# Designing a minibinder for a multidrug resistance operon repressor

The target is the multidrug resistance operon repressor from Methanobacteriaceae.

Target sequence: MEYVFDESDLFYQFMKISHKLRKMIQNKLKCFDISFEQWHMLYFIYQNEGCNQKMLSKASKRDTGAITRSLNTLENKNLIERKSSFQDKREFLIYLTDKSLNLFKETSKLMLQNSQEIKNIFTKNELEMLFYLLDKLDSNL

Starting binder: SEALLNEKLQLVSDFWDNQIVMVRIKSKMRDVEEAGYKSDDKKKNKALRKKYKKLEKELAAQQKRKAKLQKQMDETQKKLDEAQNN

Structure prediction before any mutation:
Amino acid sequence: MEYVFDESDLFYQFMKISHKLRKMIQNKLKCFDISFEQWHMLYFIYQNEGCNQKMLSKASKRDTGAITRSLNTLENKNLIERKSSFQDKREFLIYLTDKSLNLFKETSKLMLQNSQEIKNIFTKNELEMLFYLLDKLDSNL
Amino acid sequence: SEALLNEKLQLVSDFWDNQIVMVRIKSKMRDVEEAGYKSDDKKKNKALRKKYKKLEKELAAQQKRKAKLQKQMDETQKKLDEAQNN
Repeated sequence: MEYVFDESDLFYQFMKISHKLRKMIQNKLKCFDISFEQWHMLYFIYQNEGCNQKMLSKASKRDTGAITRSLNTLENKNLIERKSSFQDKREFLIYLTDKSLNLFKETSKLMLQNSQEIKNIFTKNELEMLFYLLDKLDSNL
Repeated sequence: SEALLNEKLQLVSDFWDNQIVMVRIKSKMRDVEEAGYKSDDKKKNKALRKKYKKLEKELAAQQKRKAKLQKQMDETQKKLDEAQNN
């Protein structure tokens, strides 16, 4: 039997659902003038405060050019700042601004509401099974 | 329930307010460190160390608040998950 790329295929279903979820999140972020990719980079910087660009590139597993462009965009929006290390002037350290933390305050509430809306599609038992199956899949990839 | 969700949303707001305070304290601590690195004045450096210790104390208090808020958010999330019905 030939491979069919439609609703009967698991890979197709995961790609379809992932795209829909990204669209939901991106639509909610429109009023903040930030893409989901930019939001995700800010959150990554939050988790790695005071890192340099090399650390961000390595930890995110993204190419250096893409990281540079993303950081430039965020700095132009006053969402991050880059400061030379006074201990090693060749090193630039990346910090979040108050603007980005206030952005997280508002967007985290939206993300929580969005997550709850998705959960409300399911019963409690369905959610438990779904997380079990997703964990099983994740553990074997 | 809507009440639990509103409670969780308030805790998330409080968490990020705490993070804003912490970032501001850390920024002041970096400024003190830089000033100390550039200075040879013993009187100024003594004052800077005193200011740094005060900021460390303030940061530690906010770290304890962060931990409490995280615990409250986790507890509220568990209640939200338990209240999930059909």

All structures and binding changes here are computed predictions rather than measurements.

## L9F + F15R + E33S

On the binder's first helix, Leu9 rests against the target's Lys109, Leu112 and Gln113, Phe15 grazes its Tyr46, and Glu33 lies against its Phe86. Is the L9F + F15R + E33S variant predicted to bind less or more avidly than the starting design?

Far less avidly, so the start remains the running best. Phe9 and Ser33 keep the same partners and Arg15 hydrogen-bonds to Tyr46, but the binder's Leu5 and Lys8 leave Leu112, and its Val12 shifts from the target's Ser108 to Leu112. The bulky ring at position 9 may displace the helix, though no edit is tested alone.

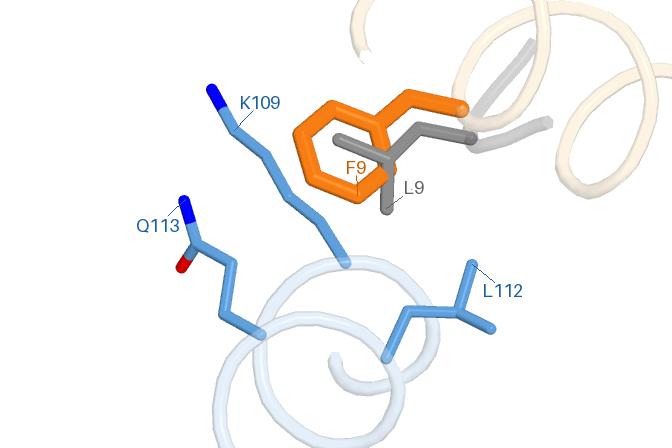
L9F beside the target's Lys109, Leu112 and Gln113, with the old side chain gray, the new one orange and target residues blue. The close-ups each come from a single predicted structure, whose polar contacts are dashed; the text counts only contacts that most of the models share.

## L5M + L9Y + R30Q

The binder's Leu5, like Leu9, touches the target's Leu112, while its Arg30 lies against the target's Tyr95, near the like-charged Lys83. Is this binder improved by L5M + L9Y + R30Q?

It appears not; predicted binding worsens. Tyr9 keeps leucine's partners, Met5 moves to the target's Gln116, and Gln30 removes the charge repulsion but gives up Tyr95. The binder's Val12 and Trp16 both lose the target's Ser108, suggesting that the helix again sits differently.

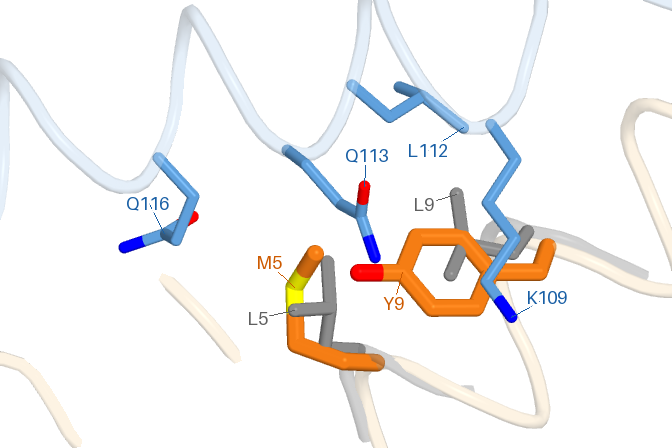
L9Y and L5M with the target's Lys109, Leu112, Gln113 and Gln116.

## Q19E

Gln19, midway along the binder's first helix, leans on the target's Tyr46 and hydrogen-bonds to it. What consequence does Q19E have for binding?

Predicted binding becomes stronger, and Q19E joins the running best. Glu19 keeps both interactions, and the binder's Tyr37 picks up the target's Gln87. Glutamate has the same reach as glutamine, and its charged carboxylate probably accepts a stronger hydrogen bond from the tyrosine hydroxyl.

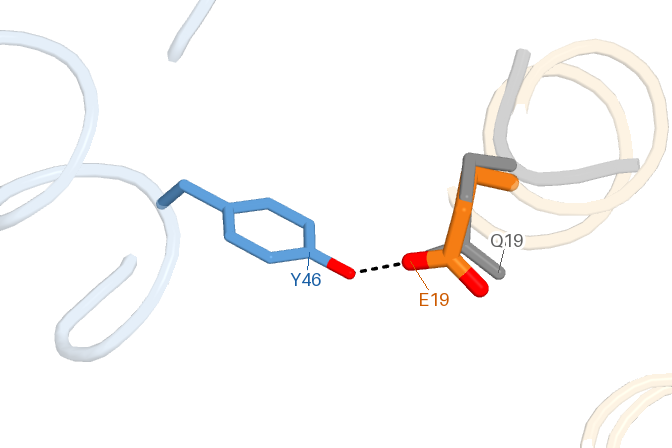
Q19E next to the target's Tyr46.

## I20M + R30K + E82N

The binder's Ile20 contacts the target's Leu101, Arg30 meets Tyr95 near Lys83, and Glu82, on the binder's second helix, brushes the target's Lys124. Would you expect I20M + R30K + E82N to destabilise the complex?

Yes, the complex is predicted to be less stable. Met20 reaches the target's Asn102 as well as Leu101, Lys30 keeps Tyr95, and Asn82 stays marginal. The binder's Gln84 loses the target's Leu127, but these small shifts offer no clear explanation.

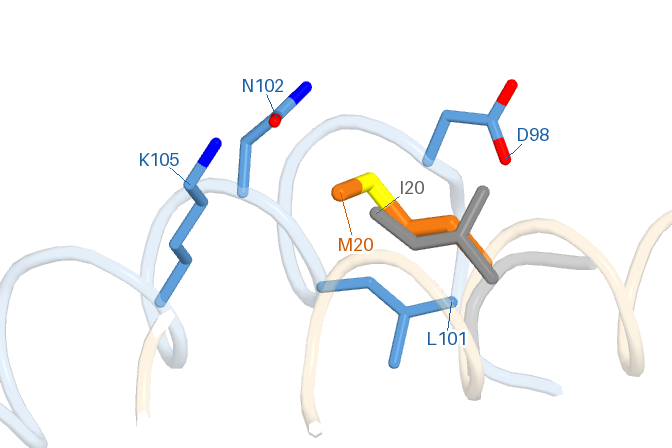
I20M among the target's Asp98, Leu101, Asn102 and Lys105.

## E34K

Glu34, late in the binder's first helix, rests against Phe86 in a target loop. Should the E34K variant bind less or more avidly than the running best?

About equally avidly, by prediction, so Glu34 stays. Lys34 only skims the ring. Since charge reversal and looser contact cost little, this position probably contributes little.

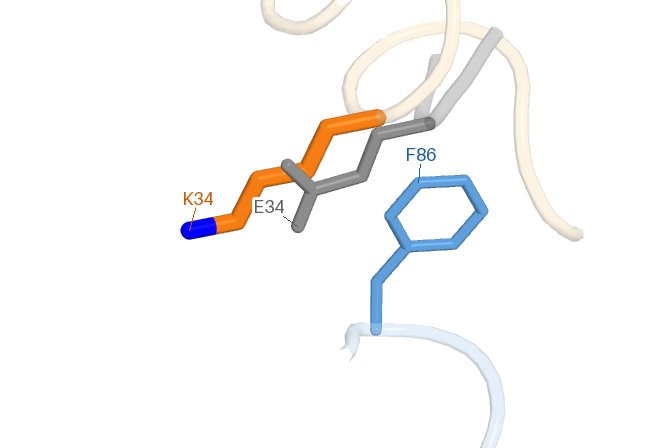
E34K beside the target's Phe86.

## K8R + L9F + L80P

The binder's Lys8 and Leu9 both touch the target's Leu112, and Leu80, in the second helix, grazes its Gln116. Does K8R + L9F + L80P improve this binder?

It appears not; modelled binding worsens. Arg8 adds a hydrogen bond to Gln116, but Phe9 loses the target's Gln113 and Pro80 has no lasting partner. The binder's Asp81 and Gln84 lose their salt bridge and hydrogen bond to the target's Lys119. Proline lacks the backbone NH that a helix needs and may distort this stretch, although Phe9 could share the blame.

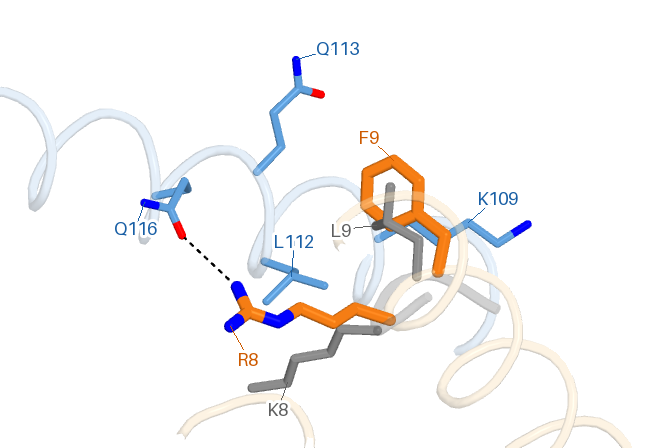
L9F and K8R with the target's Lys109, Leu112, Gln113 and Gln116.

## S13D + I20T + V23H

Along the binder's first helix, Ser13 lightly touches the target's Lys105, while Ile20 and Val23 contact its Leu101. What does S13D + I20T + V23H do to binding?

Binding is predicted to strengthen, and all three edits enter the running best. Asp13 forms salt bridges with the target's Lys105 and Lys109, despite the nearby negative Glu106. His23 keeps Leu101 and hydrogen-bonds to the target's Glu49 and Leu96 backbone, while Thr20 makes only glancing contact. The new polar links plausibly explain the gain, but this round cannot apportion credit.

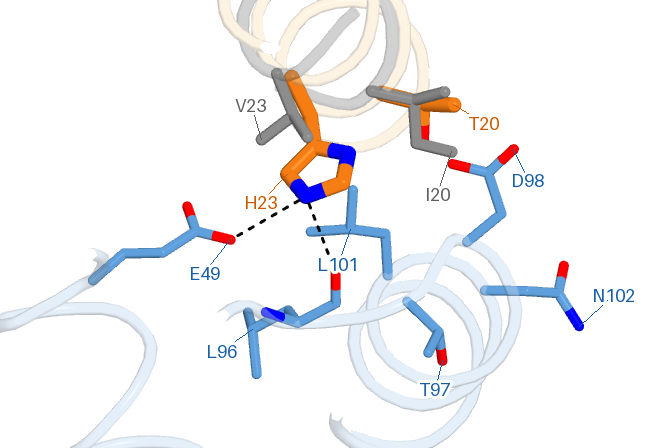
V23H and I20T near the target's Glu49, Leu96, Asp98 and Leu101.

## E82Y

In the running best, the binder's Glu82 forms a salt bridge with the target's Lys124. Would you expect E82Y to destabilise the complex?

No, predicted stability stays about the same, and Glu82 is retained. Tyr82 hardly reaches Lys124, and the binder's Asn85 loses its backbone hydrogen bond to that lysine. New contacts, including the binder's Gln84 with the target's Lys119 and Asn85 with its Thr123, may compensate.

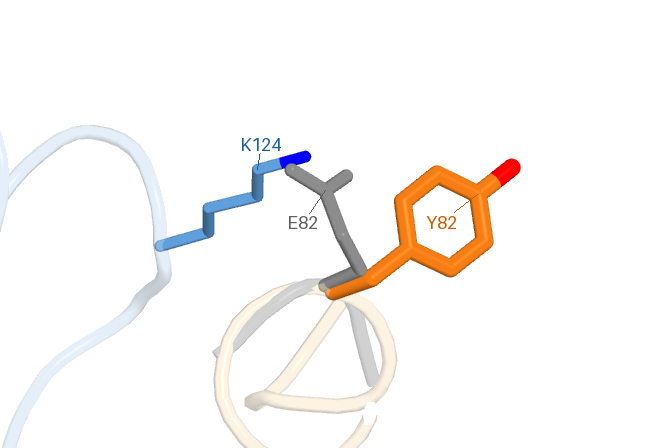
E82Y beside the target's Lys124.

## W16Y + E19D + L80F

The binder's Trp16 nestles among the target's Tyr46, Leu101, Phe104, Lys105 and Ser108, hydrogen-bonding to the serine. Its Glu19 holds Tyr46, and its Leu80 skims Gln116. Is the W16Y + E19D + L80F variant expected to bind less or more avidly than the running best?

Far less avidly, the model predicts. Tyr16 loses Leu101, and Asp19 keeps its hydrogen bond but no longer lies against Tyr46. Phe80 settles against Gln116, yet the binder's Asp13 and Asp81 lose their salt bridges to the target's Lys105 and Lys119, respectively. The smaller side chains at 16 and 19 probably leave the central patch underfilled, though neither is isolated.

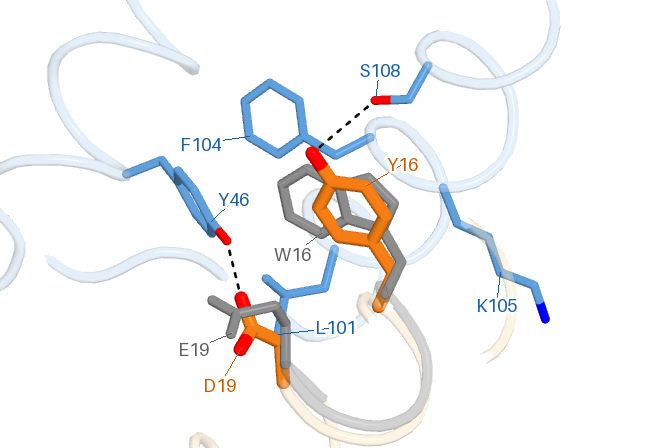
W16Y and E19D with the target's Tyr46, Leu101, Phe104, Lys105 and Ser108.

## R24K

Arg24, on the binder's first helix, forms a salt bridge with the target's Asp98. Is this binder improved by R24K?

It appears not; predicted binding hardly changes, so Arg24 stays. Lys24 keeps the positive charge but scarcely reaches Asp98, hinting that the bridge adds little.

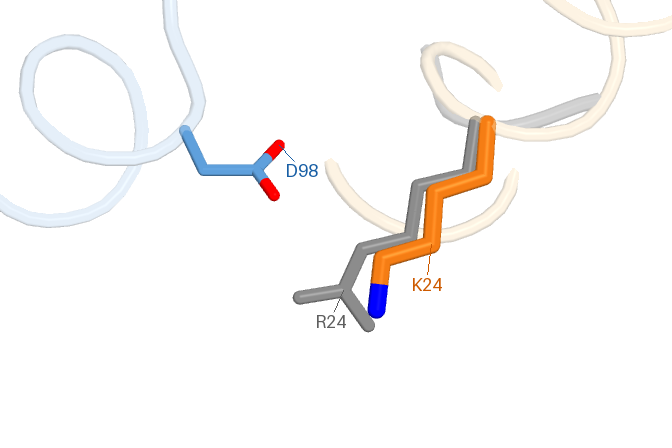
R24K near the target's Asp98.

## R24Y

Here the binder's Arg24, partner of the target's Asp98, gives way to an uncharged ring. What consequence does R24Y have for binding?

Essentially none is predicted, and the edit is set aside. Tyr24 makes no consistent target contact, so even the charge seems dispensable, perhaps because water competes for both partners of the bridge.

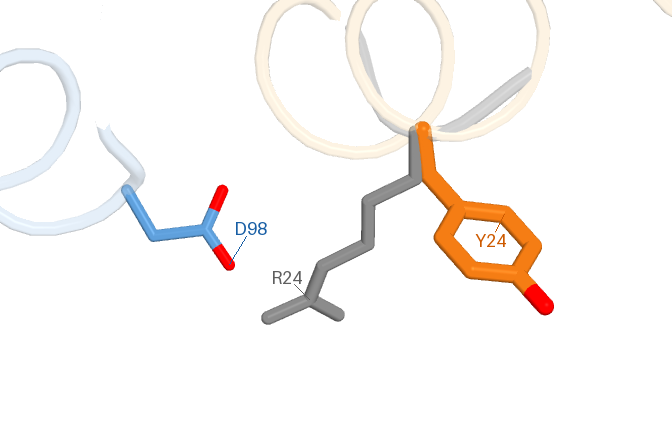
R24Y near the target's Asp98.

## F15Y

The binder's Phe15 has only slight contact with the target's Tyr46. Would you expect F15Y to destabilise the complex?

No, computed stability is about the same, and Phe15 remains. Tyr15 is just as peripheral, and its added hydroxyl apparently finds no partner.

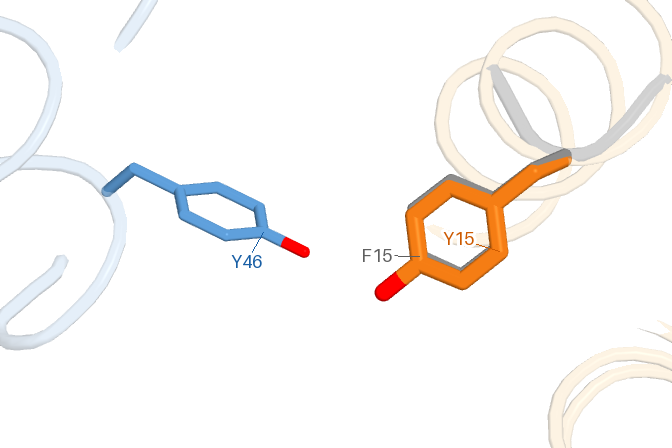
F15Y beside the target's Tyr46.

## W16V + T20F + R24N

The binder's Trp16 spans the target's patch around Phe104, its Thr20 brushes Asp98 and Leu101, and its Arg24 pairs with Asp98. Should the W16V + T20F + R24N variant bind less or more avidly than the running best?

Far less avidly, according to the prediction. Val16 retains only the target's Lys105, Phe20 lies against its Asp98, Leu101 and Asn102, and Asn24 loses the salt bridge. Because that bridge was dispensable in earlier rounds, removing the large tryptophan ring is the likeliest cause, though Phe20 may contribute.

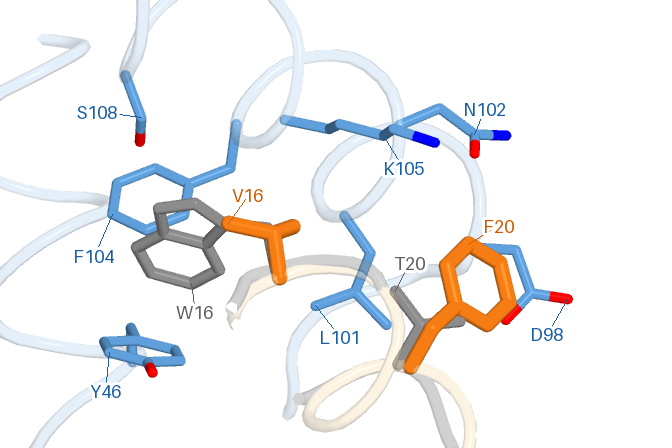
W16V and T20F with the target's Tyr46, Asp98, Leu101, Phe104, Lys105 and Ser108.

## K8F + H23A + N85T

The binder's Lys8 touches the target's Leu112, and its His23 links Glu49, Leu96 and Leu101. Asn85, in the binder's tail, shares a backbone hydrogen bond with the target's Lys124. Does K8F + H23A + N85T improve this binder?

It appears not; predicted binding worsens greatly. Ala23 cannot make histidine's hydrogen bonds and only grazes Leu101, while Thr85 loses the backbone bond. Phe8 keeps Leu112, but the binder's Leu5 and Leu9 lose it. With contacts failing in separate regions, the damage may be shared.

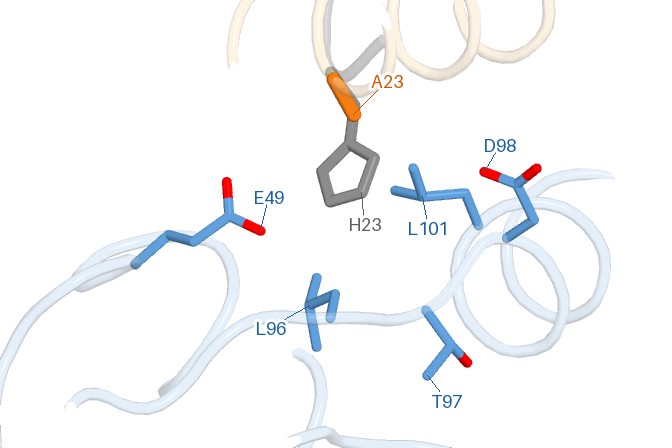
H23A near the target's Glu49, Leu96 and Leu101.

## L9I

The binder's Leu9 sits against the target's Lys109, Leu112 and Gln113. What does L9I do to binding?

Predicted binding is about unchanged, so Leu9 is kept. Ile9 loses Leu112 but holds the other partners, suggesting that an aliphatic side chain of the same size is enough.

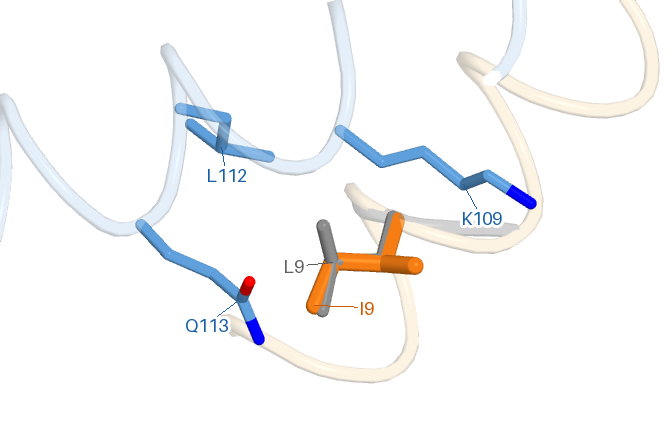
L9I with the target's Lys109, Leu112 and Gln113.

## T20I

The binder's Thr20 lightly touches the target's Asp98 and Leu101, and T20I restores the starting residue. Would you expect this to destabilise the complex?

No, modelled stability stays about the same, and Thr20 remains. Ile20 regains contact with Leu101 without evident benefit. The earlier gain from S13D + I20T + V23H therefore probably comes from Asp13, His23 or both.

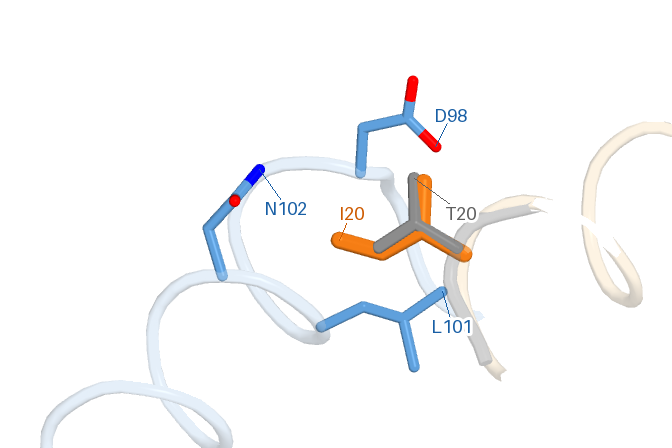
T20I near the target's Asp98, Leu101 and Asn102.

## What this target wants from a binder

The best design overall carries S13D + Q19E + I20T + V23H and is predicted to bind far better than the start, with a confidently modelled interface.

Final binder: SEALLNEKLQLVDDFWDNETVMHRIKSKMRDVEEAGYKSDDKKKNKALRKKYKKLEKELAAQQKRKAKLQKQMDETQKKLDEAQNN

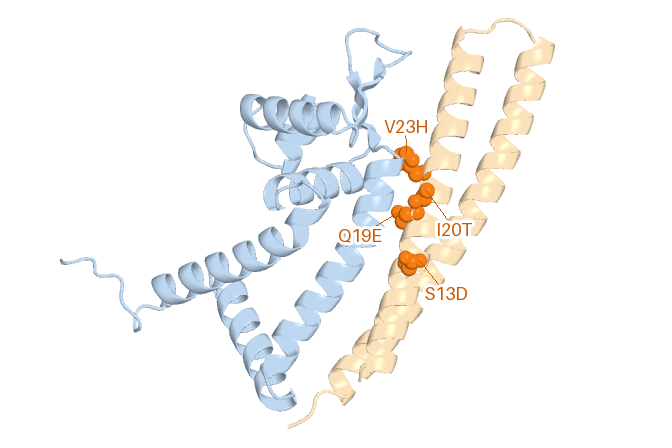
The whole final complex, with the target pale blue, the binder pale orange and side chains that differ from the start as orange spheres.

The predictions favor a first helix centered on Trp16, whose large ring covers the target's patch around Tyr46, Leu101 and Phe104. Beside it, they favor glutamate at binder position 19, long enough to lie against Tyr46 while hydrogen-bonding to it. They also favor the combination of Asp13, facing the target's Lys105 and Lys109, and His23, bonding to its Glu49 and Leu96 backbone.

Aliphatic side chains at binder positions 5, 9 and 12 suit the target's stretch from Ser108 to Gln113. At the binder's far end, Asp81, Gln84 and Asn85 supply polar links to the target's Lys119, Phe122 backbone and Lys124. Binder positions 15, 20, 24, 34 and 82 tolerate the single edits tried, with no predicted gain.

The predictions argue against aromatic rings at binder positions 8 or 9, smaller side chains at 16, 19 or 23, and proline in the second helix. Each appears only alongside other edits, so these cautions are inferences.